# Editing a nanobody against a TonB C-terminal domain-containing protein

The target is a TonB C-terminal domain-containing protein from an unclassified Phenylobacterium.

Target sequence: MHTFLPQRTRAQQVRGEGTIECDVAAGGRLQNCAITDETPGGYGFGEAAMKLQSGRILDMARSKARPGQRVSMTAMFFPPYPAR

Starting nanobody, numbered sequentially along the chain: EVQLVESGGGLVQAGDSLRLSCTASGRISSSQLVAWFRQAPGKEREFVSVIRWSGDSTDYADSVRGRFSISADSAKNTVYLQMNSLKPEDTAVYYCAVSVGIPKGYSILIDADFHWGQGTQVTVSS

Computed backbone of the complex, before any changes:
Amino acid sequence: MHTFLPQRTRAQQVRGEGTIECDVAAGGRLQNCAITDETPGGYGFGEAAMKLQSGRILDMARSKARPGQRVSMTAMFFPPYPAR
Amino acid sequence: EVQLVESGGGLVQAGDSLRLSCTASGRISSSQLVAWFRQAPGKEREFVSVIRWSGDSTDYADSVRGRFSISADSAKNTVYLQMNSLKPEDTAVYYCAVSVGIPKGYSILIDADFHWGQGTQVTVSS
Repeated sequence: MHTFLPQRTRAQQVRGEGTIECDVAAGGRLQNCAITDETPGGYGFGEAAMKLQSGRILDMARSKARPGQRVSMTAMFFPPYPAR
Repeated sequence: EVQLVESGGGLVQAGDSLRLSCTASGRISSSQLVAWFRQAPGKEREFVSVIRWSGDSTDYADSVRGRFSISADSAKNTVYLQMNSLKPEDTAVYYCAVSVGIPKGYSILIDADFHWGQGTQVTVSS
């Protein structure tokens, strides 16, 4: 959990975001995920977004996404972060 | 299911102030985040400001820092966005959102997990 972000990013307390795109499979499972953006670059927000979101199962009752679609999902990371 | 209602939008002139309200229908835990986003015509929705429900952490987009202030009233289950020194560039539909599924030790907002409000229009004329 506290290892989502690189030590540099946590030490510098940088705010940022990462975006992934995934195919939605049956039951809201995510497949074929790719990192499509990170802001600012070079602080690991893309990889952090991938680790956080790619293993999730979407709540199909709450999401407009449907199986067979490709969705974009953004995770925004706000300090304070755990030091270690 | 949490429902969010934004209010306080309107038509104002450059330099004016407005205060937006976002009232939630359900309980918000102290670790959850409540955020304001905005979307201007033809543009992507962009982050404006965020507060941790406990009130101990806030942040702002650079474009509004120093002009906008976010606060919470836990007794009223409401978050406010005070917008001062408004500019025509601030014209947008403003949305509030509350986070779900926050990993322990991080303050993270995931747009796929947001409970979004319906939005309130803010129009700033020159």

All structures and effects on binding described here are computed predictions, not measurements.

## Step 1

The CDR3 edits are I to D at position 108, D to Y at 113 and H to Q at 115. Binder I108 rests against target L52, A75 and F77, D113 forms a salt bridge with target R56, and H115 grazes target R62.

Set against the starting design, the variant has inferior predicted binding and is dropped. No reliable pose emerges, but placing a charge in a hydrophobic patch and removing a salt bridge are both plausible costs.

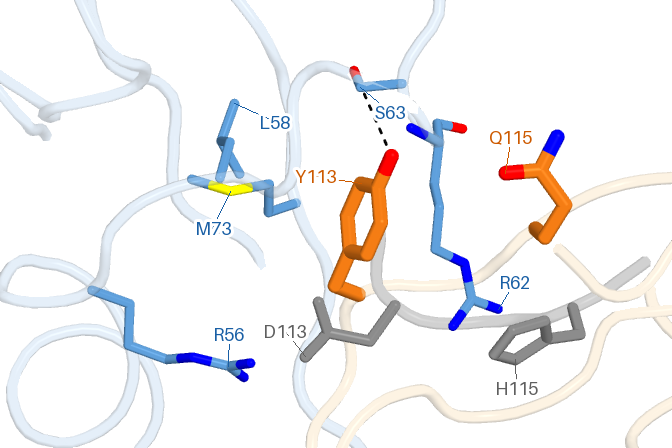
D to Y at 113 and H to Q at 115 near target R56 and R62, with old side chains gray, new ones orange and target residues blue. These views use one predicted model apiece and draw its polar contacts as dashes; the text counts only contacts that most of the models share.

## Step 2

The edits are K to R at position 104, I to V at 108 and A to I at 112. Binder K104 has no stable contact, I108 meets target L52, A75 and F77, and A112 meets target M73.

The combination is worth a look, because it greatly improves predicted binding, becoming the current lead. The pose shifts, with V108 keeping the same partners and I112 reaching target V71 as well as M73. Fuller hydrophobic coverage may help, though no edit is isolated.

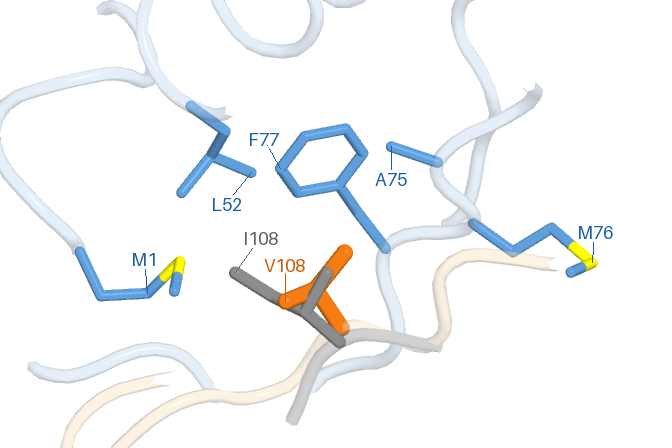
I to V at 108 beside target L52, A75 and F77.

## Step 3

The edits are V to R at position 100 and F to M at 114. Neither original CDR3 residue touches the target consistently.

According to the structural model, the pair increases binding, and it is kept. Binder S107 gains packing on target F78. However, R100 sits near the like-charged target R62, binder E1 loses its salt bridge to that arginine, and I110 leaves target Q53. M114 has no stable partner. These contacts do not readily explain the gain.

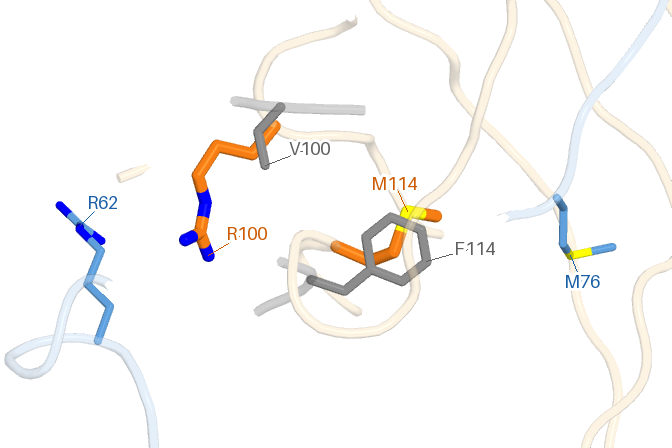
V to R at 100 and F to M at 114, with target R62 and M76.

## Step 4

The edits are D to N at position 59 and Y to W at 106. In CDR2, D59 forms a salt bridge with target R15 and touches F78, while binder Y106 lies against target F77, Y81 and P82.

Compared with the current lead, modelled binding is inferior, and the pair is discarded. W106 spreads across more target residues and N59 hydrogen-bonds to the target P79 backbone, but the lost salt bridge may outweigh these additions.

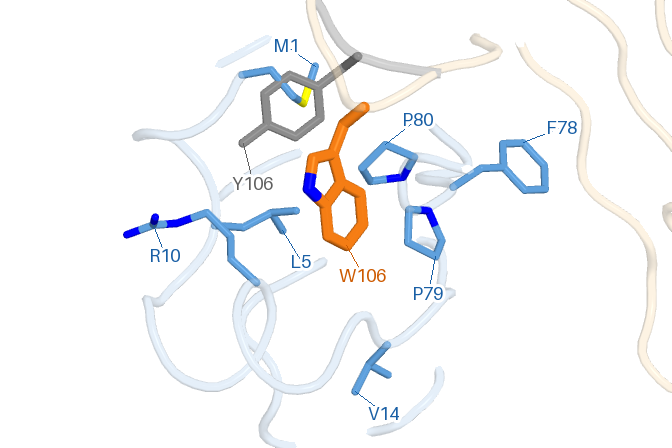
Y to W at 106 among target M1, L5, R10 and F78 to P80.

## Step 5

The edits are R to L at position 104 and D to P at 113. Binder R104 has no lasting partner, whereas D113 pairs with target R56.

This variant merits attention because it severely impairs predicted binding, and it is dropped. In a shifted pose, L104 meets target R10 and P113 only brushes target S72 and M73. Proline removes the salt bridge and may distort the loop, as binder I110 and D111 also lose packing.

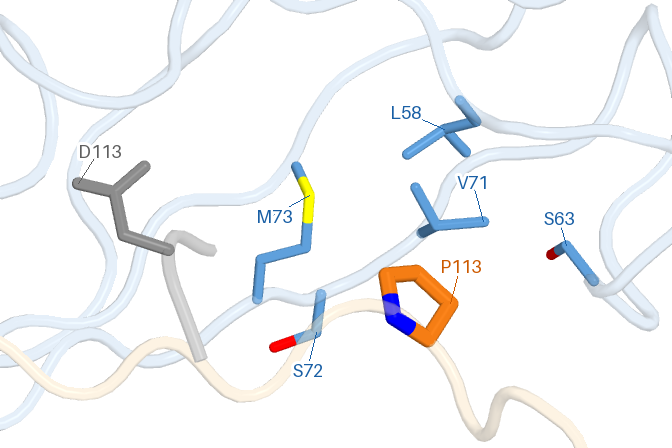
D to P at 113 near target S72 and M73, with the old binder laid onto the new pose.

## Step 6

R to L at position 104 now accompanies D to Y at 113, again replacing an unengaged arginine and the partner of target R56.

The model predicts a large decrease in binding, so the current lead stays. There is no dependable pose to inspect. Losing the aspartate is a likelier common cause than proline geometry alone, although L104 is also shared with step 5.

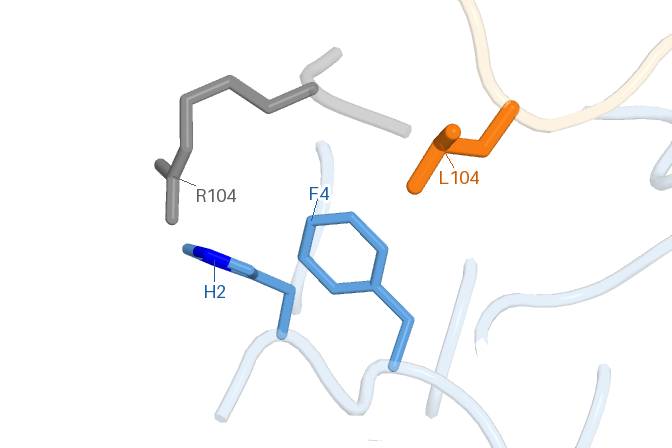
R to L at 104 near target H2 and F4, with the variant laid onto the earlier pose.

## Step 7

The edits are Y to I at position 106 and S to N at 107. Binder Y106 contacts target F77, Y81 and P82, while S107 lies against target F78 and pairs with its backbone.

Against the current lead, predicted binding is superior, and both edits carry forward. I106 touches target M1, and N107 keeps the F78 contacts while hydrogen-bonding to the target P80 backbone. Binder E1 and I110 regain target R62 and Q53, respectively. Asparagine's longer polar reach may contribute.

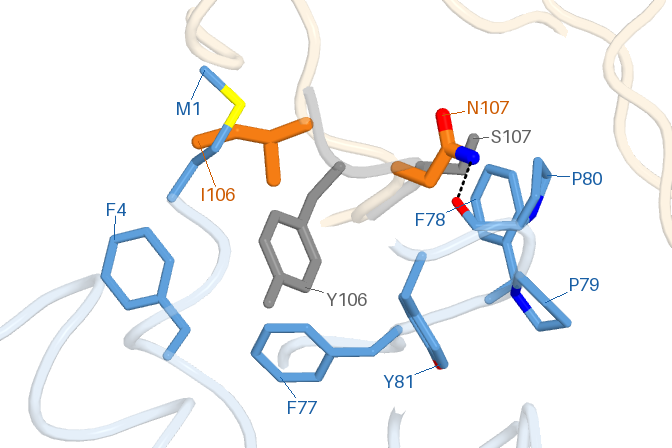
Y to I at 106 and S to N at 107, with target M1, F78 and P80.

## Step 8

The edits are S to G at position 57 and I to D at 112. In CDR2, S57 skims target P79 and P80, while binder I112 rests on target M73.

The pair is instructive because it sharply impairs modelled binding, and it is discarded. G57 has no stable contact, D112 touches the target only lightly, and binder D113 loses its salt bridge to target R56. A carboxylate probably suits the nonpolar methionine poorly.

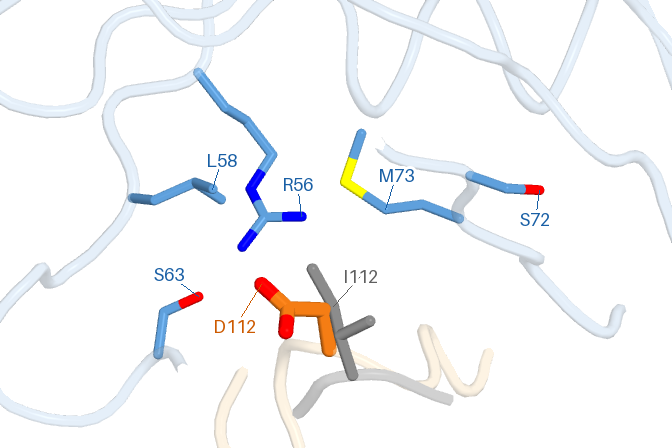
I to D at 112 near target R56, L58 and M73.

## Step 9

The edits are N to R at position 107 and I to A at 112. Binder N107 bonds to the target backbone at F78 and P80, and I112 contacts target M73.

According to the model, binding decreases greatly, so neither edit is kept. R107 retains the F78 bond but merely leans on target P80, and A112 still reaches target M73. The missing hydrogen bond and smaller hydrophobic side chain could both matter.

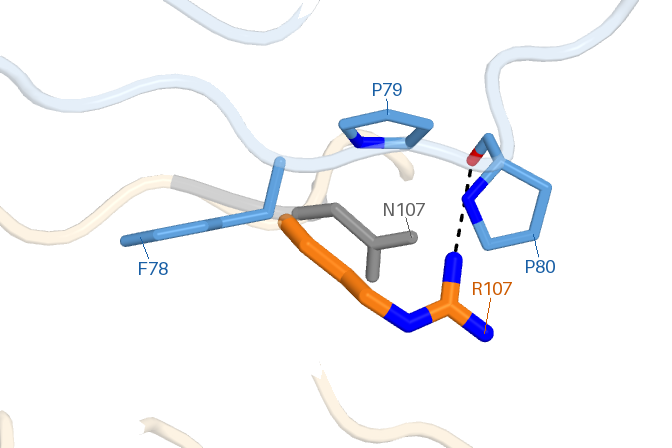
N to R at 107 beside target F78, P79 and P80.

## Step 10

The edits are I to M at position 110 and D to S at 111. Binder I110 touches target L52, Q53 and A75. D111 lies against target M73 and T74 and bonds to the T74 backbone.

The variant's expected binding is inferior to that of the current lead, which stays. M110 adds target M73 to its partners, while S111 loses it but keeps the hydrogen bonds. So modest a rearrangement leaves the decline unexplained.

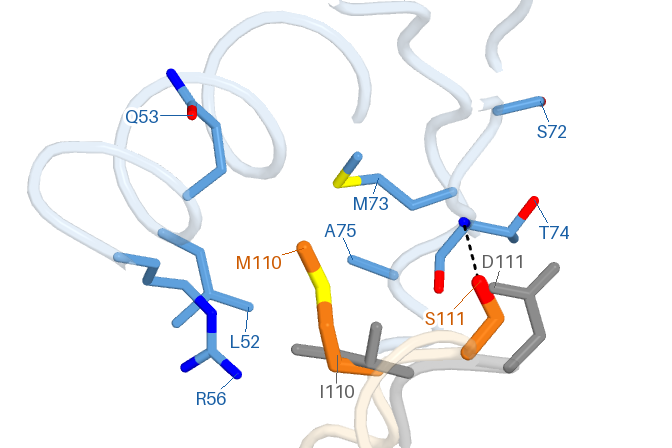
I to M at 110 and D to S at 111, with target L52, Q53, M73 and T74.

## Step 11

The edits are T to Y at position 58, N to T at 107 and D to G at 111. Binder T58 grazes target P79, N107 bonds to target F78 and P80, and D111 to target T74.

The trio deserves a look because it greatly impairs predicted binding, and it is dropped. Without a trustworthy pose the reason is speculative, but threonine may not reach target P80, and glycine may loosen the backbone pairing.

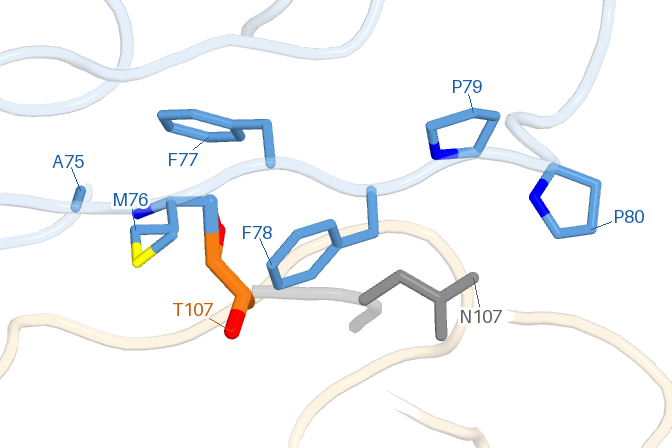
N to T at 107, with target F78 to P80.

## Step 12

The edits are L to A at position 33 and V to I at 34 in CDR1, with I to L at 102 in CDR3. Only L33 has a regular partner, target F78.

In the structural model binding increases, and all three edits join the current lead. A33 just brushes target F78, I34 and L102 remain unengaged, and binder S57 settles against target P80. The benefit may be indirect, through loop positioning.

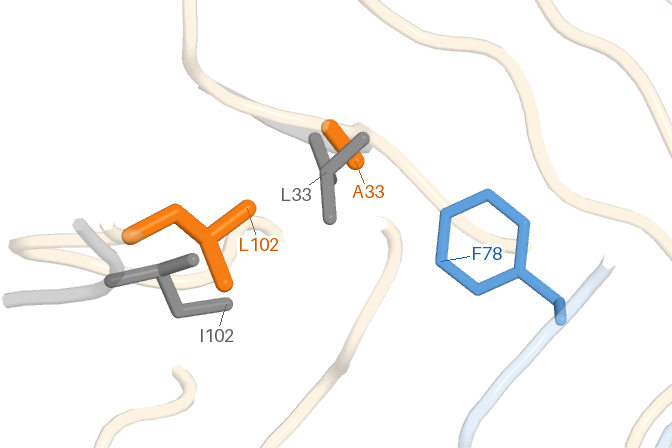
L to A at 33 and I to L at 102, with target F78.

## Step 13

The edits are D to G at position 59, I to Q at 106 and V to I at 108. Binder D59 pairs with target R15, I106 now touches target F4, and V108 meets target L52, A75 and F77.

Beside the current lead, the variant has inferior computed binding and is discarded. G59 loses its contacts, Q106 only skims target H2 and T3, and I108 trades target A75 for T3. As in step 4, the missing salt bridge is one suspect.

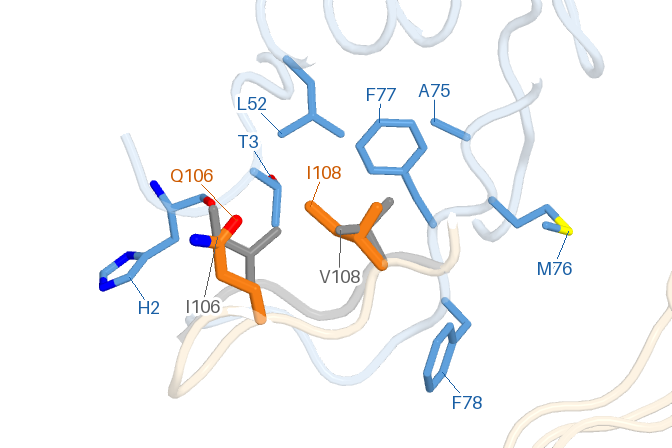
I to Q at 106 and V to I at 108 near target H2, T3, L52 and F77.

## Step 14

The edits are L to R at position 109 and D to K at 111. Binder L109 and D111 pair with the target backbone at M76 and T74, respectively, and L109 also covers target M76 and F78.

The pair is notable because it severely impairs predicted binding, and it is dropped. No pose is convincing. Two long cations probably suit this largely nonpolar strand poorly.

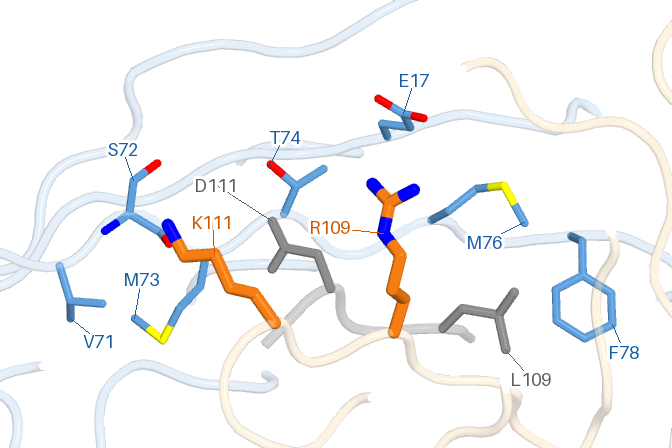
L to R at 109 and D to K at 111 near target T74, M76 and F78, with the variant laid onto the earlier pose.

## Step 15

The edits are D to N at position 59, D to N at 111 and I to G at 112. The original residues' partners include target R15, T74 and M73, respectively.

The model indicates decreased binding, so the current lead stays. N59 holds target R15 by a hydrogen bond instead of a salt bridge, N111 keeps only its backbone pairing, and G112 loses contact. Reduced charge attraction and packing may both contribute.

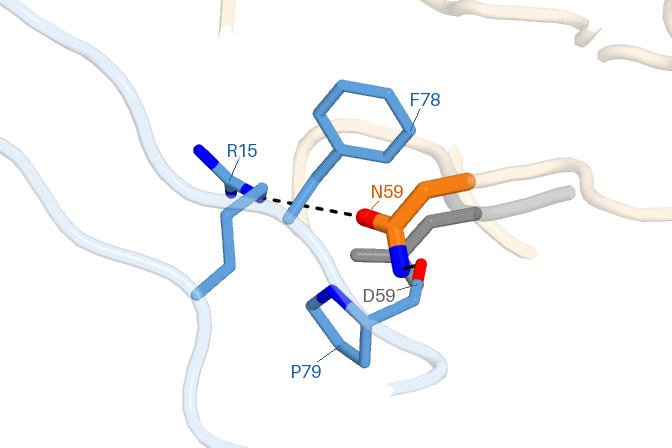
D to N at 59 beside target R15, F78 and P79.

## Step 16

The edits are G to D at position 105, V to T at 108 and D to S at 111. Binder G105 has no stable contact, V108 meets target L52, A75 and F77, and D111 engages target M73 and T74.

Set against the current lead, predicted binding is far inferior, and the edits are discarded. D105 finds no partner, T108 loses target A75, and S111 loses target M73. Since S111 accompanies a milder decline in step 10, a hydroxyl in the hydrophobic patch or the loss of a flexible glycine may add to the cost.

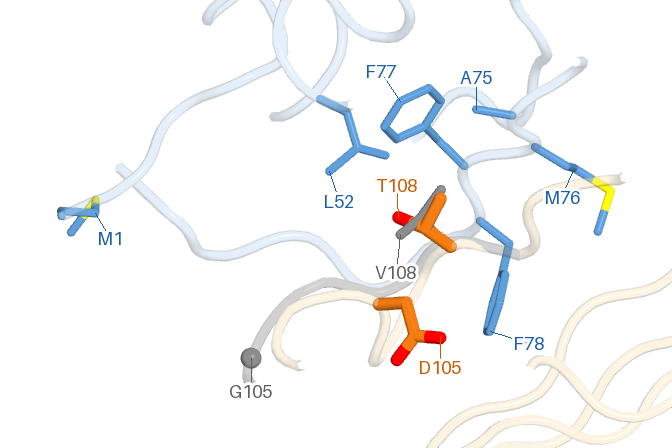
G to D at 105 and V to T at 108, with target L52, A75 and F77.

## What the predictions favor

The best design is the lead from step 12, which combines the edits of steps 2, 3, 7 and 12 and is predicted to bind far better than the start.

Final sequence: EVQLVESGGGLVQAGDSLRLSCTASGRISSSQAIAWFRQAPGKEREFVSVIRWSGDSTDYADSVRGRFSISADSAKNTVYLQMNSLKPEDTAVYYCAVSRGLPRGINVLIDIDMHWGQGTQVTVSS

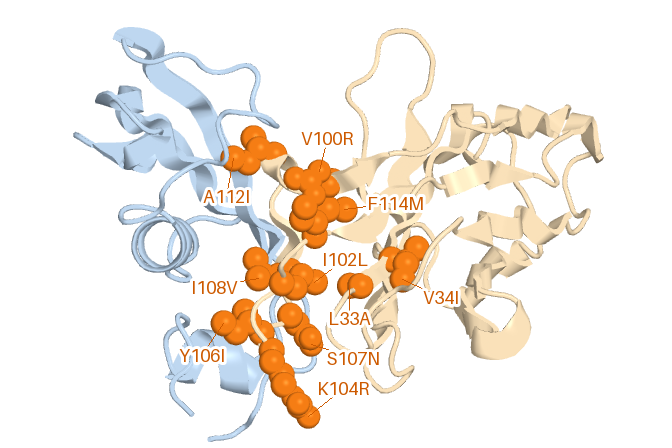
The final complex, with the target pale blue, the binder pale orange and side chains that differ from the start as orange spheres.

The predictions favor a CDR3 running alongside the target's strand, with binder positions 107, 109 and 111 pairing with the backbones of target F78, M76 and T74. Hydrophobic side chains fill out this contact: V108 and I110 around target L52 and A75, L109 over target M76 and F78, and I112 on target M73. The favored polar residues are N107, reaching the target P80 backbone, D111 at target T74, and D59 and D113, forming salt bridges with target R15 and R56.

Because the edits come in groups, each preference is an inference. The predictions argue against removing those aspartates, replacing N107 with arginine or threonine, shrinking I112, or putting polar or charged side chains at binder positions 108, 109 and 112.